Researcher: The target is a bacterial nucleotidyltransferase domain protein: MNAAMRDRQDIVNKIKESLVKVYNPSSIYIFVSYAWGTPDEDSDLDFAVIVPDSDLTMAERIRLSYKDLWGIGIPTDILVYTESEIQERLQYKSSLQYKIIHEGSKIYEAA

The starting antibody Fv is: VH: QVQLQQSGPELVKPGASVKMSCKASGYRFVVYDIGWVKQRTGQGLEWIGEILAYNGYTYYNEKFKDKATLTADKSSNTAYMQLSSLTSEDSAVYFCARDVFGGGWFFDYWGQGTTVTVSS VL: DIELTQSPASLSASVGETVTITCRASGNINGNLAWYQQKQGKSPQLLVYKASNLADGVPSRFSGSGSGTQYSLKINSLQPEDFGSYYCQHFSYYLLYTFGGGTKLEIK

Structure prediction before any mutation:
């Protein structure tokens, strides 16, 4: 494991801590090329945040984290699903949600 | 239309505390931060801090960390600021404003201001 | 820690004139600058965001420009309602809002 992968691990931990603070989620997954065994410096980090419930749209949910992520200063893509939205989409093996859960890496789970 | 309605003027004694309100309407209150800005008579604008109503998370200007306390009530769409241990330096107009992102962070709508006068 | 220096601090002009107000940042802010107008006794109002985008409802006689550390607000053909104070503002990676010291625009 090279120094760039260790630095990326520290960045992932900072982002995870911010997402936990903002969303108080059930779980968080990472699904960038690192999670699929092909990390590089040019790969964007993709996070899926799973919350118990929400009456907000996806765009509104994502917006809640913009300022914390701005302070970290690293380009980050996030998606914020409810547990029911994930459960519904897991029925379809071609869905992004199915790929996130089965091929991504869970980096946080609430107690 | 977006509106931020602030509470009325306050006349208070040195050493006391004051709590002012900022009631939001015309948008989804929980999605946007509310920032707070101080302006002393004849002076410029000074950022105090801000709060995200969704989770109550706050950012403070270090200068105001021991002076101001920000809270929000999602059910009434109202943000609050409490100022403690008041001195004459705290006499000012205090504005609330909605914080938005558009390639940078700025305030697109402002309340009318709450005047605080600290007198013995 | 970004500082914003506005100039001039005050300016006298007549209706119909064109004026320019400047804001200098102590470091590169990549166009992350907003301008506000504050009429006497009123709250600030957004004029420009991201250096050059006019906010909704702002007359086209206002324009913002600049890059790097140097930014300007230009007001063509001043109207009576344009007199007041003008502030620039930046938000940094340190999660801090910084305002310039302001420019007071007075009728000559």
């Amino acid at each position: 494991m090279n120094a760039a992968m260790r630095d990326r691990q520290d960045i992932v931990n900072k982002i995870k801590e911010s997402l936990v603070k903002v969303y108080n989620p059930s779980s968080i997954y990472i699904f960038v090329s690192y999670a699929w065994g092909t990390p590089d410096e040019d790969s964007d980090l993709d996070f899926a945040v799973i919350v118990p419930d929400s009456d907000l749209t996806m765009a509104e949910r994502i917006r809640l984290s913009y300022k914390d992520l701005w302070g970290i200063g690293i380009p980050t893509d996030i998606l914020v699903y409810t547990e029911s939205e994930i459960q519904e989409r897991l029925q379809y093996k071609s869905s992004l949600q199915y790929k996130i859960i089965h091929e991504g890496s869970k980096i946080y789970e609430a107690a | 239309q977006v509106q931020l309605q602030q509470s009325g003027p306050e006349l208070v004694k040195p050493g006391a505390s004051v709590k002012m309100s900022c009631k939001a309407s015309g948008y989804r209150f929980v999605v946007y931060d509310i920032g707070w800005v101080k302006q002393r008579t004849g002076q410029g604008l000074e950022w105090i801090g801000e709060i995200l109503a969704y989770n109550g998370y706050t950012y403070y200007n270090e200068k105001f960390k021991d002076k101001a306390t920000l809270t929000a009530d999602k059910s009434s769409n109202t943000a609050y600021m409490q100022l403690s241990s008041l001195t004459s330096e705290d006499s000012a107009v205090y504005f609330c404003a909605r914080d938005v992102f558009g390639g940078g962070w700025f305030f697109d709508y402002w309340g009318q201001g709450t005047t605080v006068t600290v007198s013995s | 820690d970004i500082e914003l220096t506005q100039s001039p601090a005050s300016l006298s002009a007549s209706v119909g004139e064109t004026v320019t107000i400047t804001c200098r940042a102590s470091g590169n802010i990549n166009g992350n600058l907003a301008w506000y107008q504050q009429k006497q006794g009123k709250s600030p109002q957004l004029l420009v965001y991201k250096a050059s985008n006019l906010a909704d409802g702002v007359p086209s006689r206002f324009s913002g420009s600049g890059s790097g550390t140097q930014y300007s607000l230009k007001i063509n053909s001043l109207q009576p309602e344009d007199f007041g104070s003008y502030y620039c503002q930046h938000f940094s990676y340190y999660l801090l809002y910084t305002f310039g010291g302001g420019t007071k625009l007075e009728i000559k």

How does it sit?

Modeller: All structures and outcomes here are computed predictions, with no binding measured. Numbering runs sequentially along each chain; binder residues are marked heavy or light. The heavy loops cover target L56 and L64, heavy D33, E50 and D99 form salt bridges with target K67, and both chains' aromatics surround target W70.

Researcher: Heavy Y54 rests on target L56 and L64, while heavy N55 and Y57 hydrogen-bond to target V22's backbone and K21, respectively. Do heavy Y54H, N55R and Y57W leave affinity intact?

Modeller: No, predicted affinity drops sharply. No reliable pose emerges to explain why.

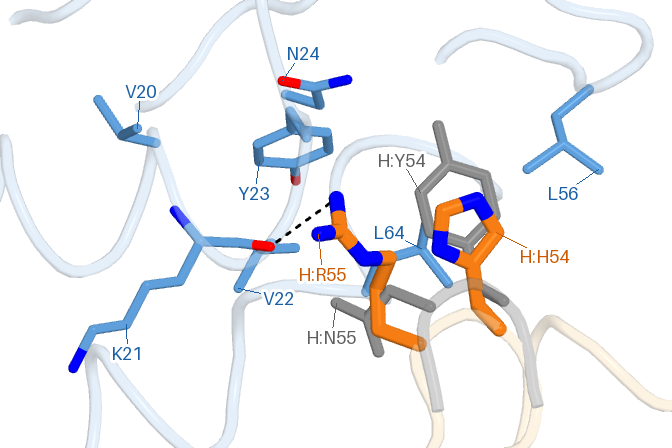
Heavy Y54H and N55R near target V22, L56 and L64, with old side chains gray, new ones orange and target residues blue. In every panel, a dashed line is a polar contact in that particular model; only those that persist from model to model count as bonds in the text.

Researcher: Heavy V31 touches target L56, E60 and R63; heavy W105 touches target Y66, K67 and W70. Explain what heavy V31N and W105Y do.

Modeller: They severely impair predicted binding, leaving the pose uncertain. Both reduce nonpolar surface, which may loosen packing.

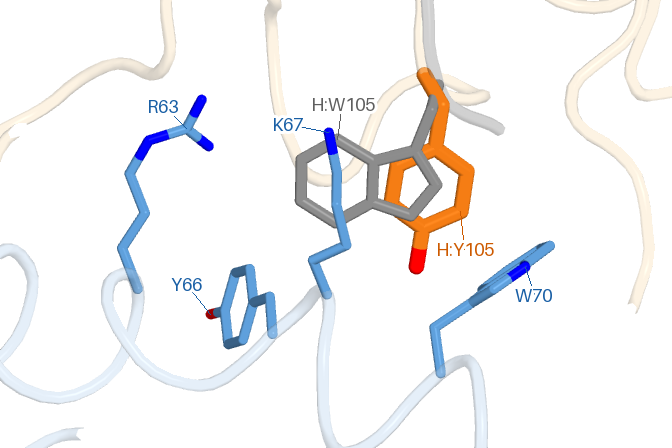
Heavy W105Y, overlaid on the earlier pose, beside target Y66, K67 and W70.

Researcher: Heavy R28 contacts target D55, L56 and E60, heavy D33 pairs with target K67, and light Y93 covers target W70 and G73. Would heavy R28N and D33Y with light Y93S hold more firmly?

Modeller: Yes, more firmly in the prediction, making this the current lead. Heavy N28 hydrogen-bonds to target E60, heavy Y33 lies against target K67, and heavy V31 gains target L64, while light S93 only grazes the target. Packing along lysine's hydrocarbon stem may offset the lost salt bridges.

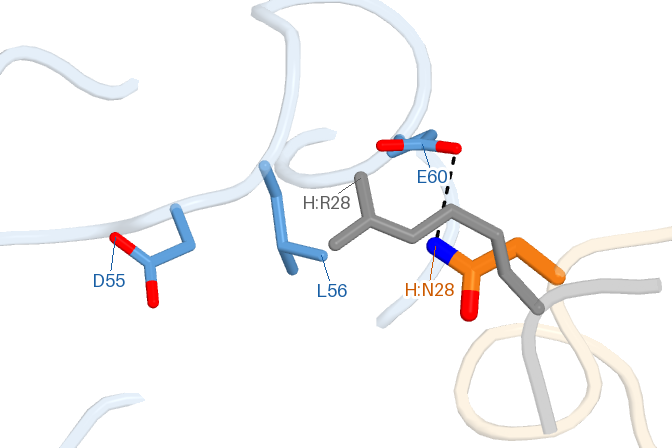
Heavy R28N beside target D55, L56 and E60.

Researcher: Heavy V31 and L52 both touch target L64. Does binding survive heavy V31M and L52V?

Modeller: No, predicted binding weakens greatly, with no dependable pose. Methionine may crowd the patch, or valine may fall short of it.

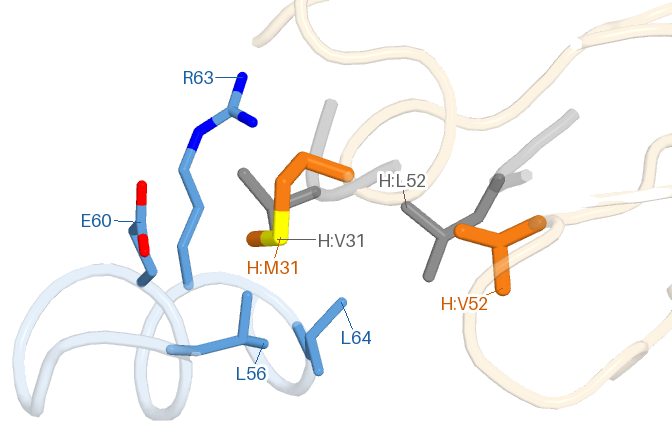
Heavy V31M and L52V around target L56, E60, R63 and L64.

Researcher: Light F91 meets target K67 and W70; light S93 brushes target W70 and G71. Do light F91Y and S93G preserve affinity?

Modeller: No, computed affinity falls steeply and the placement is unresolved. A buried hydroxyl or a floppier loop could be responsible.

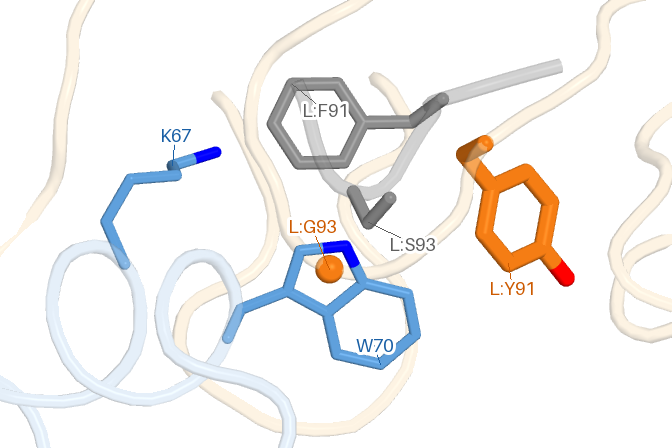
Light F91Y and S93G, overlaid on the earlier pose, near target K67 and W70.

Researcher: Heavy V31 sits against target L56, E60 and L64, and light F91 against target K67 and W70. What do heavy V31F and light F91M do?

Modeller: They badly impair modelled binding. The pose is unreliable, though a second setback with a larger heavy residue 31 suggests limited room.

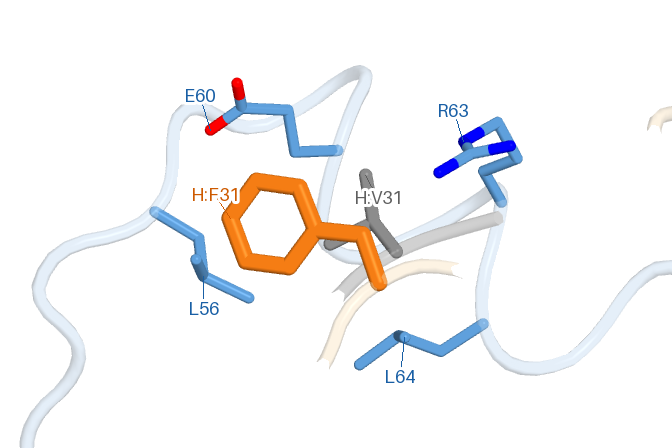
Heavy V31F among target L56, E60, R63 and L64.

Researcher: Heavy D99 and light Y97 bond with target K67; heavy W105 spans target Y66, K67 and W70. Would heavy D99E and W105V with light Y97E grip harder?

Modeller: No, the predicted grip is weaker. Both glutamates form salt bridges with target K67, but valine scarcely reaches target Y66, so lost aromatic packing probably dominates.

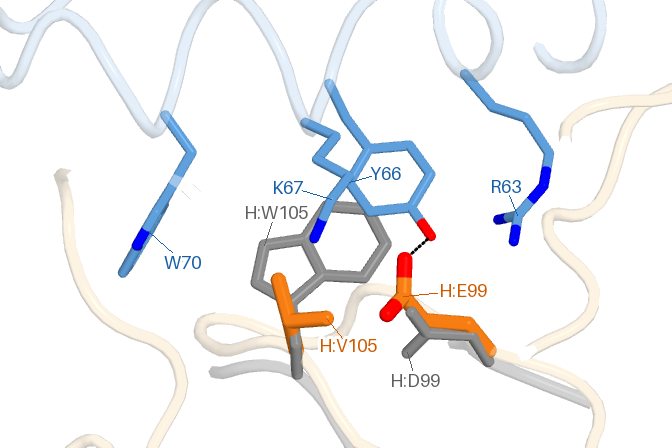
Heavy D99E and W105V near target Y66, K67 and W70.

Researcher: Heavy V30 grazes target L64; heavy Y57 leans on and hydrogen-bonds to target K21. Does binding survive heavy V30R and Y57L?

Modeller: Yes, and it is predicted to improve, so this mutant becomes the current lead. Heavy L57 keeps the packing, and heavy R30 adds a salt bridge to target D55, a plausible source of the gain.

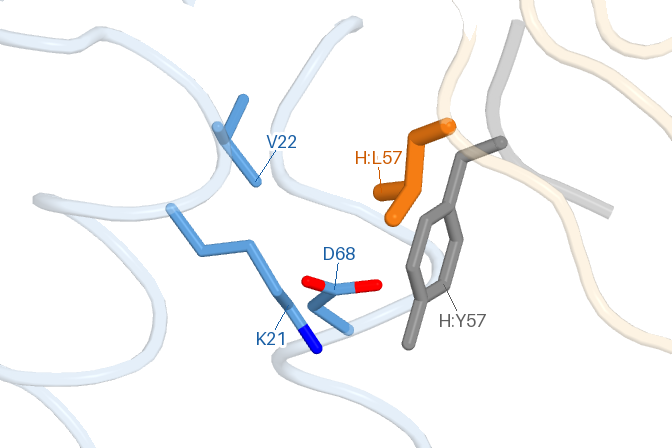
Heavy Y57L beside target K21, V22 and D68.

Researcher: Heavy G103 skims target W70; light L95 contacts target K67 and G71. Do heavy G103M and light L95W leave affinity intact?

Modeller: No, expected affinity plunges. Without a trustworthy pose, crowding from the added bulk is only a guess.

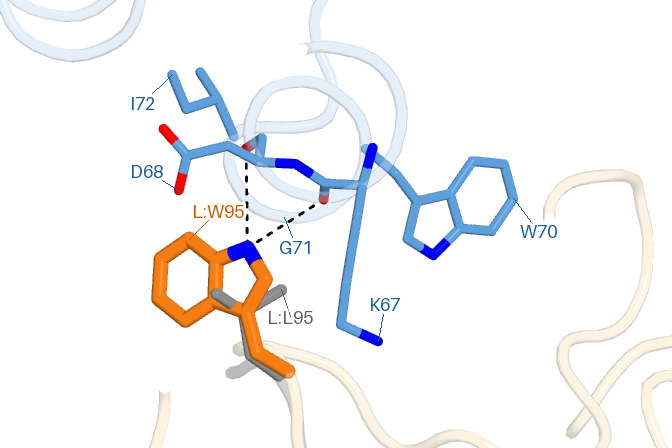
Light L95W near target K67, W70 and G71.

Researcher: Heavy Y33 touches target K67, heavy Y54 covers target L56 and L64, and light S93 brushes target W70. Explain the effect of heavy Y33W and Y54K with light S93K.

Modeller: Predicted binding suffers greatly. Heavy W33 and light K93 keep similar contacts, and light S92's backbone gains a hydrogen bond to target W70. However, heavy K54 loses target L56, suggesting that a ring covers the leucines better.

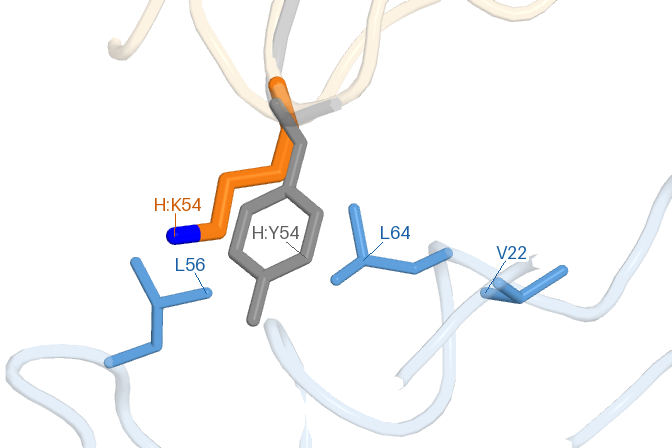
Heavy Y54K beside target V22, L56 and L64.

Researcher: Heavy L52 touches target L64, heavy Y59 hydrogen-bonds to target K21 and D68, and light L95 meets target K67 and G71. Would heavy L52A and Y59D with light L95Q hold tighter?

Modeller: No, the modelled hold is far looser. Light Q95 hydrogen-bonds to target K67's backbone, but both shortened heavy residues lose steady contact, probably the greater cost.

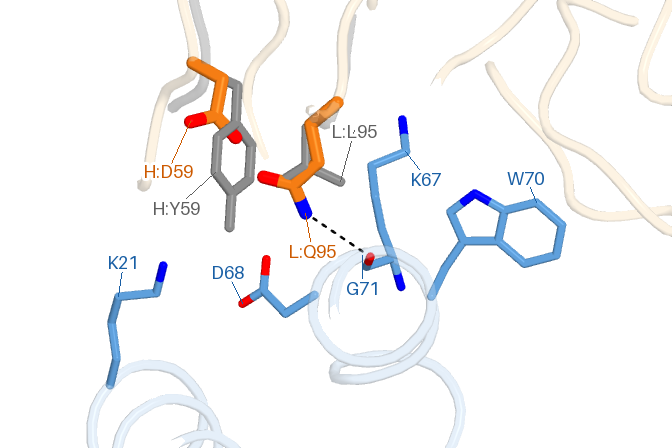
Light L95Q and heavy Y59D near target K21, K67, D68 and G71.

Researcher: Heavy N55 bonds to target V22's backbone; light Y97 now just grazes target K67. Does binding survive heavy N55S and light Y97E intact?

Modeller: No, it weakens in the prediction. Light E97 pairs with target K67, while heavy S55 touches target V22 without the hydrogen bond. Another acid at an already paired lysine may not repay that loss.

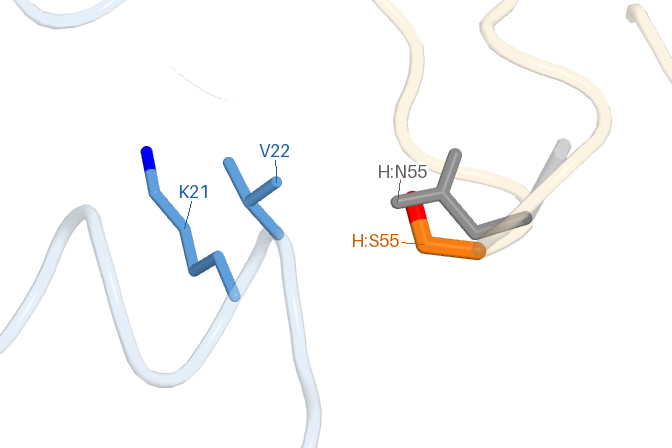
Heavy N55S beside target K21 and V22.

Researcher: Heavy L52 contacts target L64, light F91 contacts target K67 and W70, and light Y97 skims target K67. Do heavy L52M with light F91I and Y97F preserve affinity?

Modeller: Predicted affinity actually increases, and this becomes the current lead. Heavy M52 keeps target L64, light I91 and L95 press against target W70, and light F97 remains peripheral. Nonpolar fit may improve, though no single mutation can be credited.

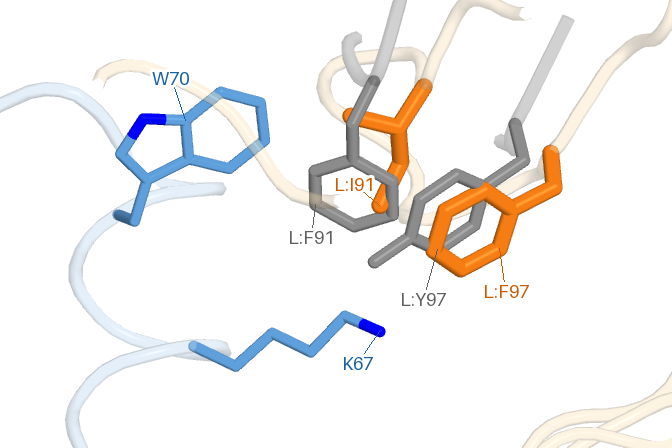
Light F91I and Y97F near target K67 and W70.

Researcher: Heavy Y32 rests on target R63 and heavy L57 on target K21; heavy G104 brushes target W70. What do heavy Y32F, L57E and G104L do?

Modeller: They strongly impair computed binding. Heavy E57 pairs with target K21 but approaches target D68, which probably repels it. Heavy F32 and L104 keep similar contacts, while hydrogen bonds vanish from heavy Y59 to target K21 and heavy V31 to target R63.

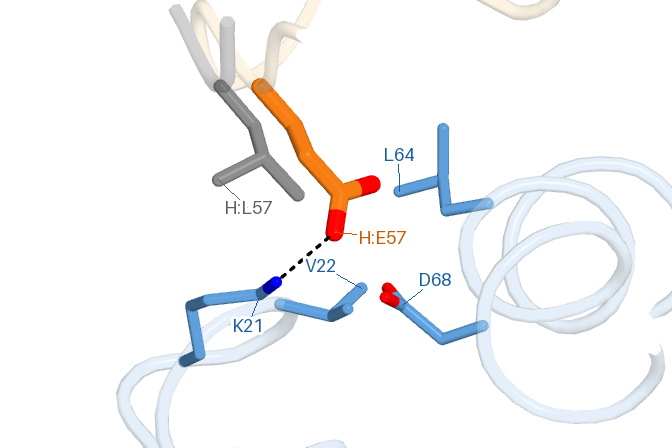
Heavy L57E near target K21 and D68.

Researcher: Heavy Y54 covers target L56 and L64 and now hydrogen-bonds to target D55; heavy G104 grazes target W70. Would heavy Y54R and G104A hold more firmly?

Modeller: No, far less firmly by prediction, with no settled pose. Every mutant replacing heavy Y54 so far fares badly, hinting that it matters, though none changes it alone.

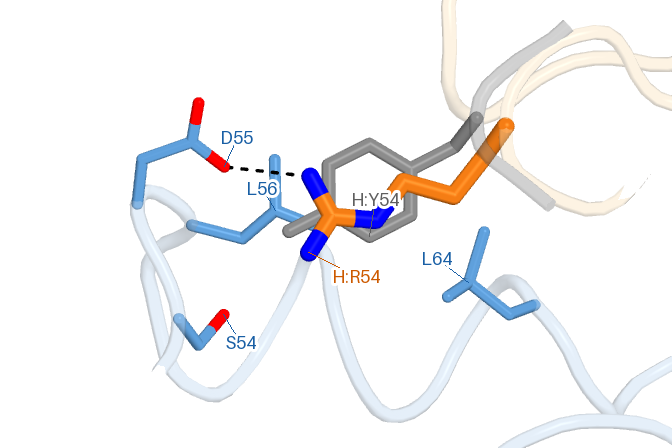
Heavy Y54R beside target D55, L56 and L64.

Researcher: Heavy N55 bonds to target V22, heavy V100 skims target R63, and light S93 skims target G71. Does binding survive heavy N55F and V100Y with light S93L?

Modeller: No, modelled binding weakens drastically. The pose is doubtful, but added bulk or the loss of asparagine's hydrogen bond could contribute.

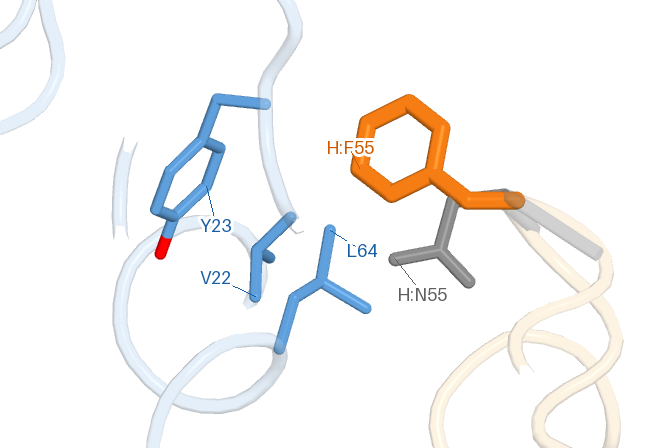
Heavy N55F near target V22, Y23 and L64.

Researcher: Neither heavy A53 nor light Y94 steadily touches the target. Do heavy A53P and light Y94S leave affinity intact?

Modeller: Predicted affinity in fact rises, making this the current lead. Neither new residue makes steady contact, so contacts don't explain it; proline might stiffen its loop.

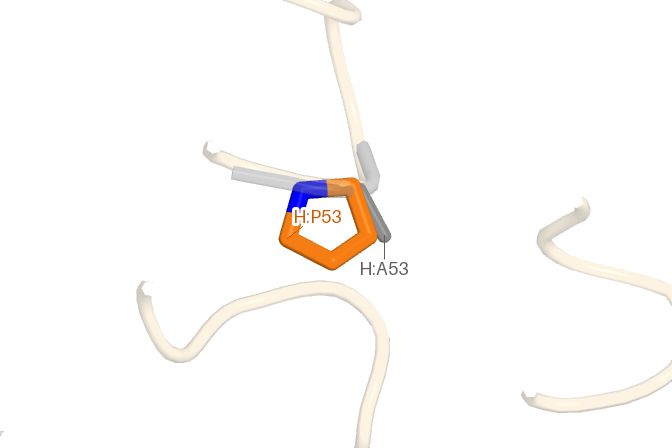
Heavy A53P, with no target residue close enough to draw.

Researcher: Heavy G103 grazes target W70; heavy G102 and light G31 lack steady contacts. Explain what heavy G102S and G103D with light G31D do.

Modeller: They leave predicted binding about unchanged, so the current lead stays. None steadily engages the target, which probably explains the tolerance.

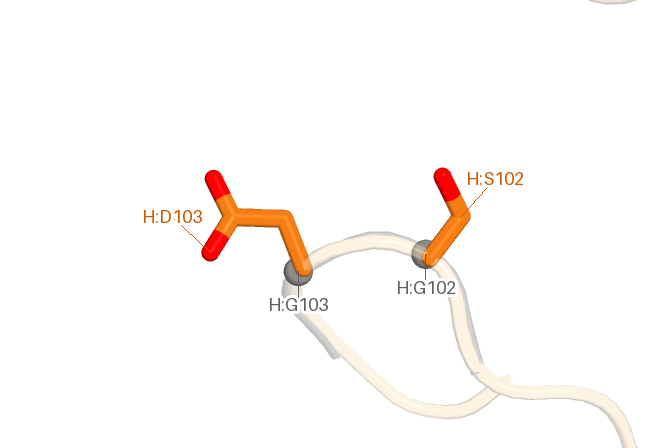
Heavy G103D and G102S, with no target residue close enough to draw.

Researcher: Which design is best overall?

Modeller: The one carrying heavy R28N, V30R, D33Y, L52M, A53P and Y57L with light F91I, Y93S, Y94S and Y97F. It is predicted to bind far better than the start, in a confidently placed pose: VH: QVQLQQSGPELVKPGASVKMSCKASGYNFRVYYIGWVKQRTGQGLEWIGEIMPYNGLTYYNEKFKDKATLTADKSSNTAYMQLSSLTSEDSAVYFCARDVFGGGWFFDYWGQGTTVTVSS VL: DIELTQSPASLSASVGETVTITCRASGNINGNLAWYQQKQGKSPQLLVYKASNLADGVPSRFSGSGSGTQYSLKINSLQPEDFGSYYCQHISSSLLFTFGGGTKLEIK

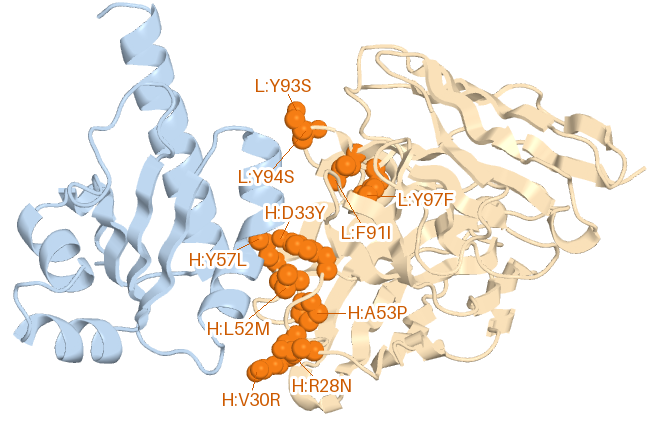
The final complex, target pale blue and binder pale orange, with changed side chains as orange spheres.

Researcher: What does this target want from a binder?

Modeller: The predictions favor nonpolar cover on two patches: heavy V31, M52 and Y54 over target L56 and L64, and heavy F101 and W105 with light I91 and L95 around target W70. Target K67 suits the acids heavy E50 and D99 alongside the ring of heavy Y33. Polar partners complete the site: heavy N28 for target E60, heavy R30 for target D55, heavy N55 for target V22's backbone, and heavy Y59 for target K21 and D68.

Because the mutations come in groups, individual warnings are inferences. Still, the predictions disfavor enlarging heavy V31, replacing heavy Y54 or N55, shrinking heavy W105, and putting acids at heavy 57 or 59, near target D68.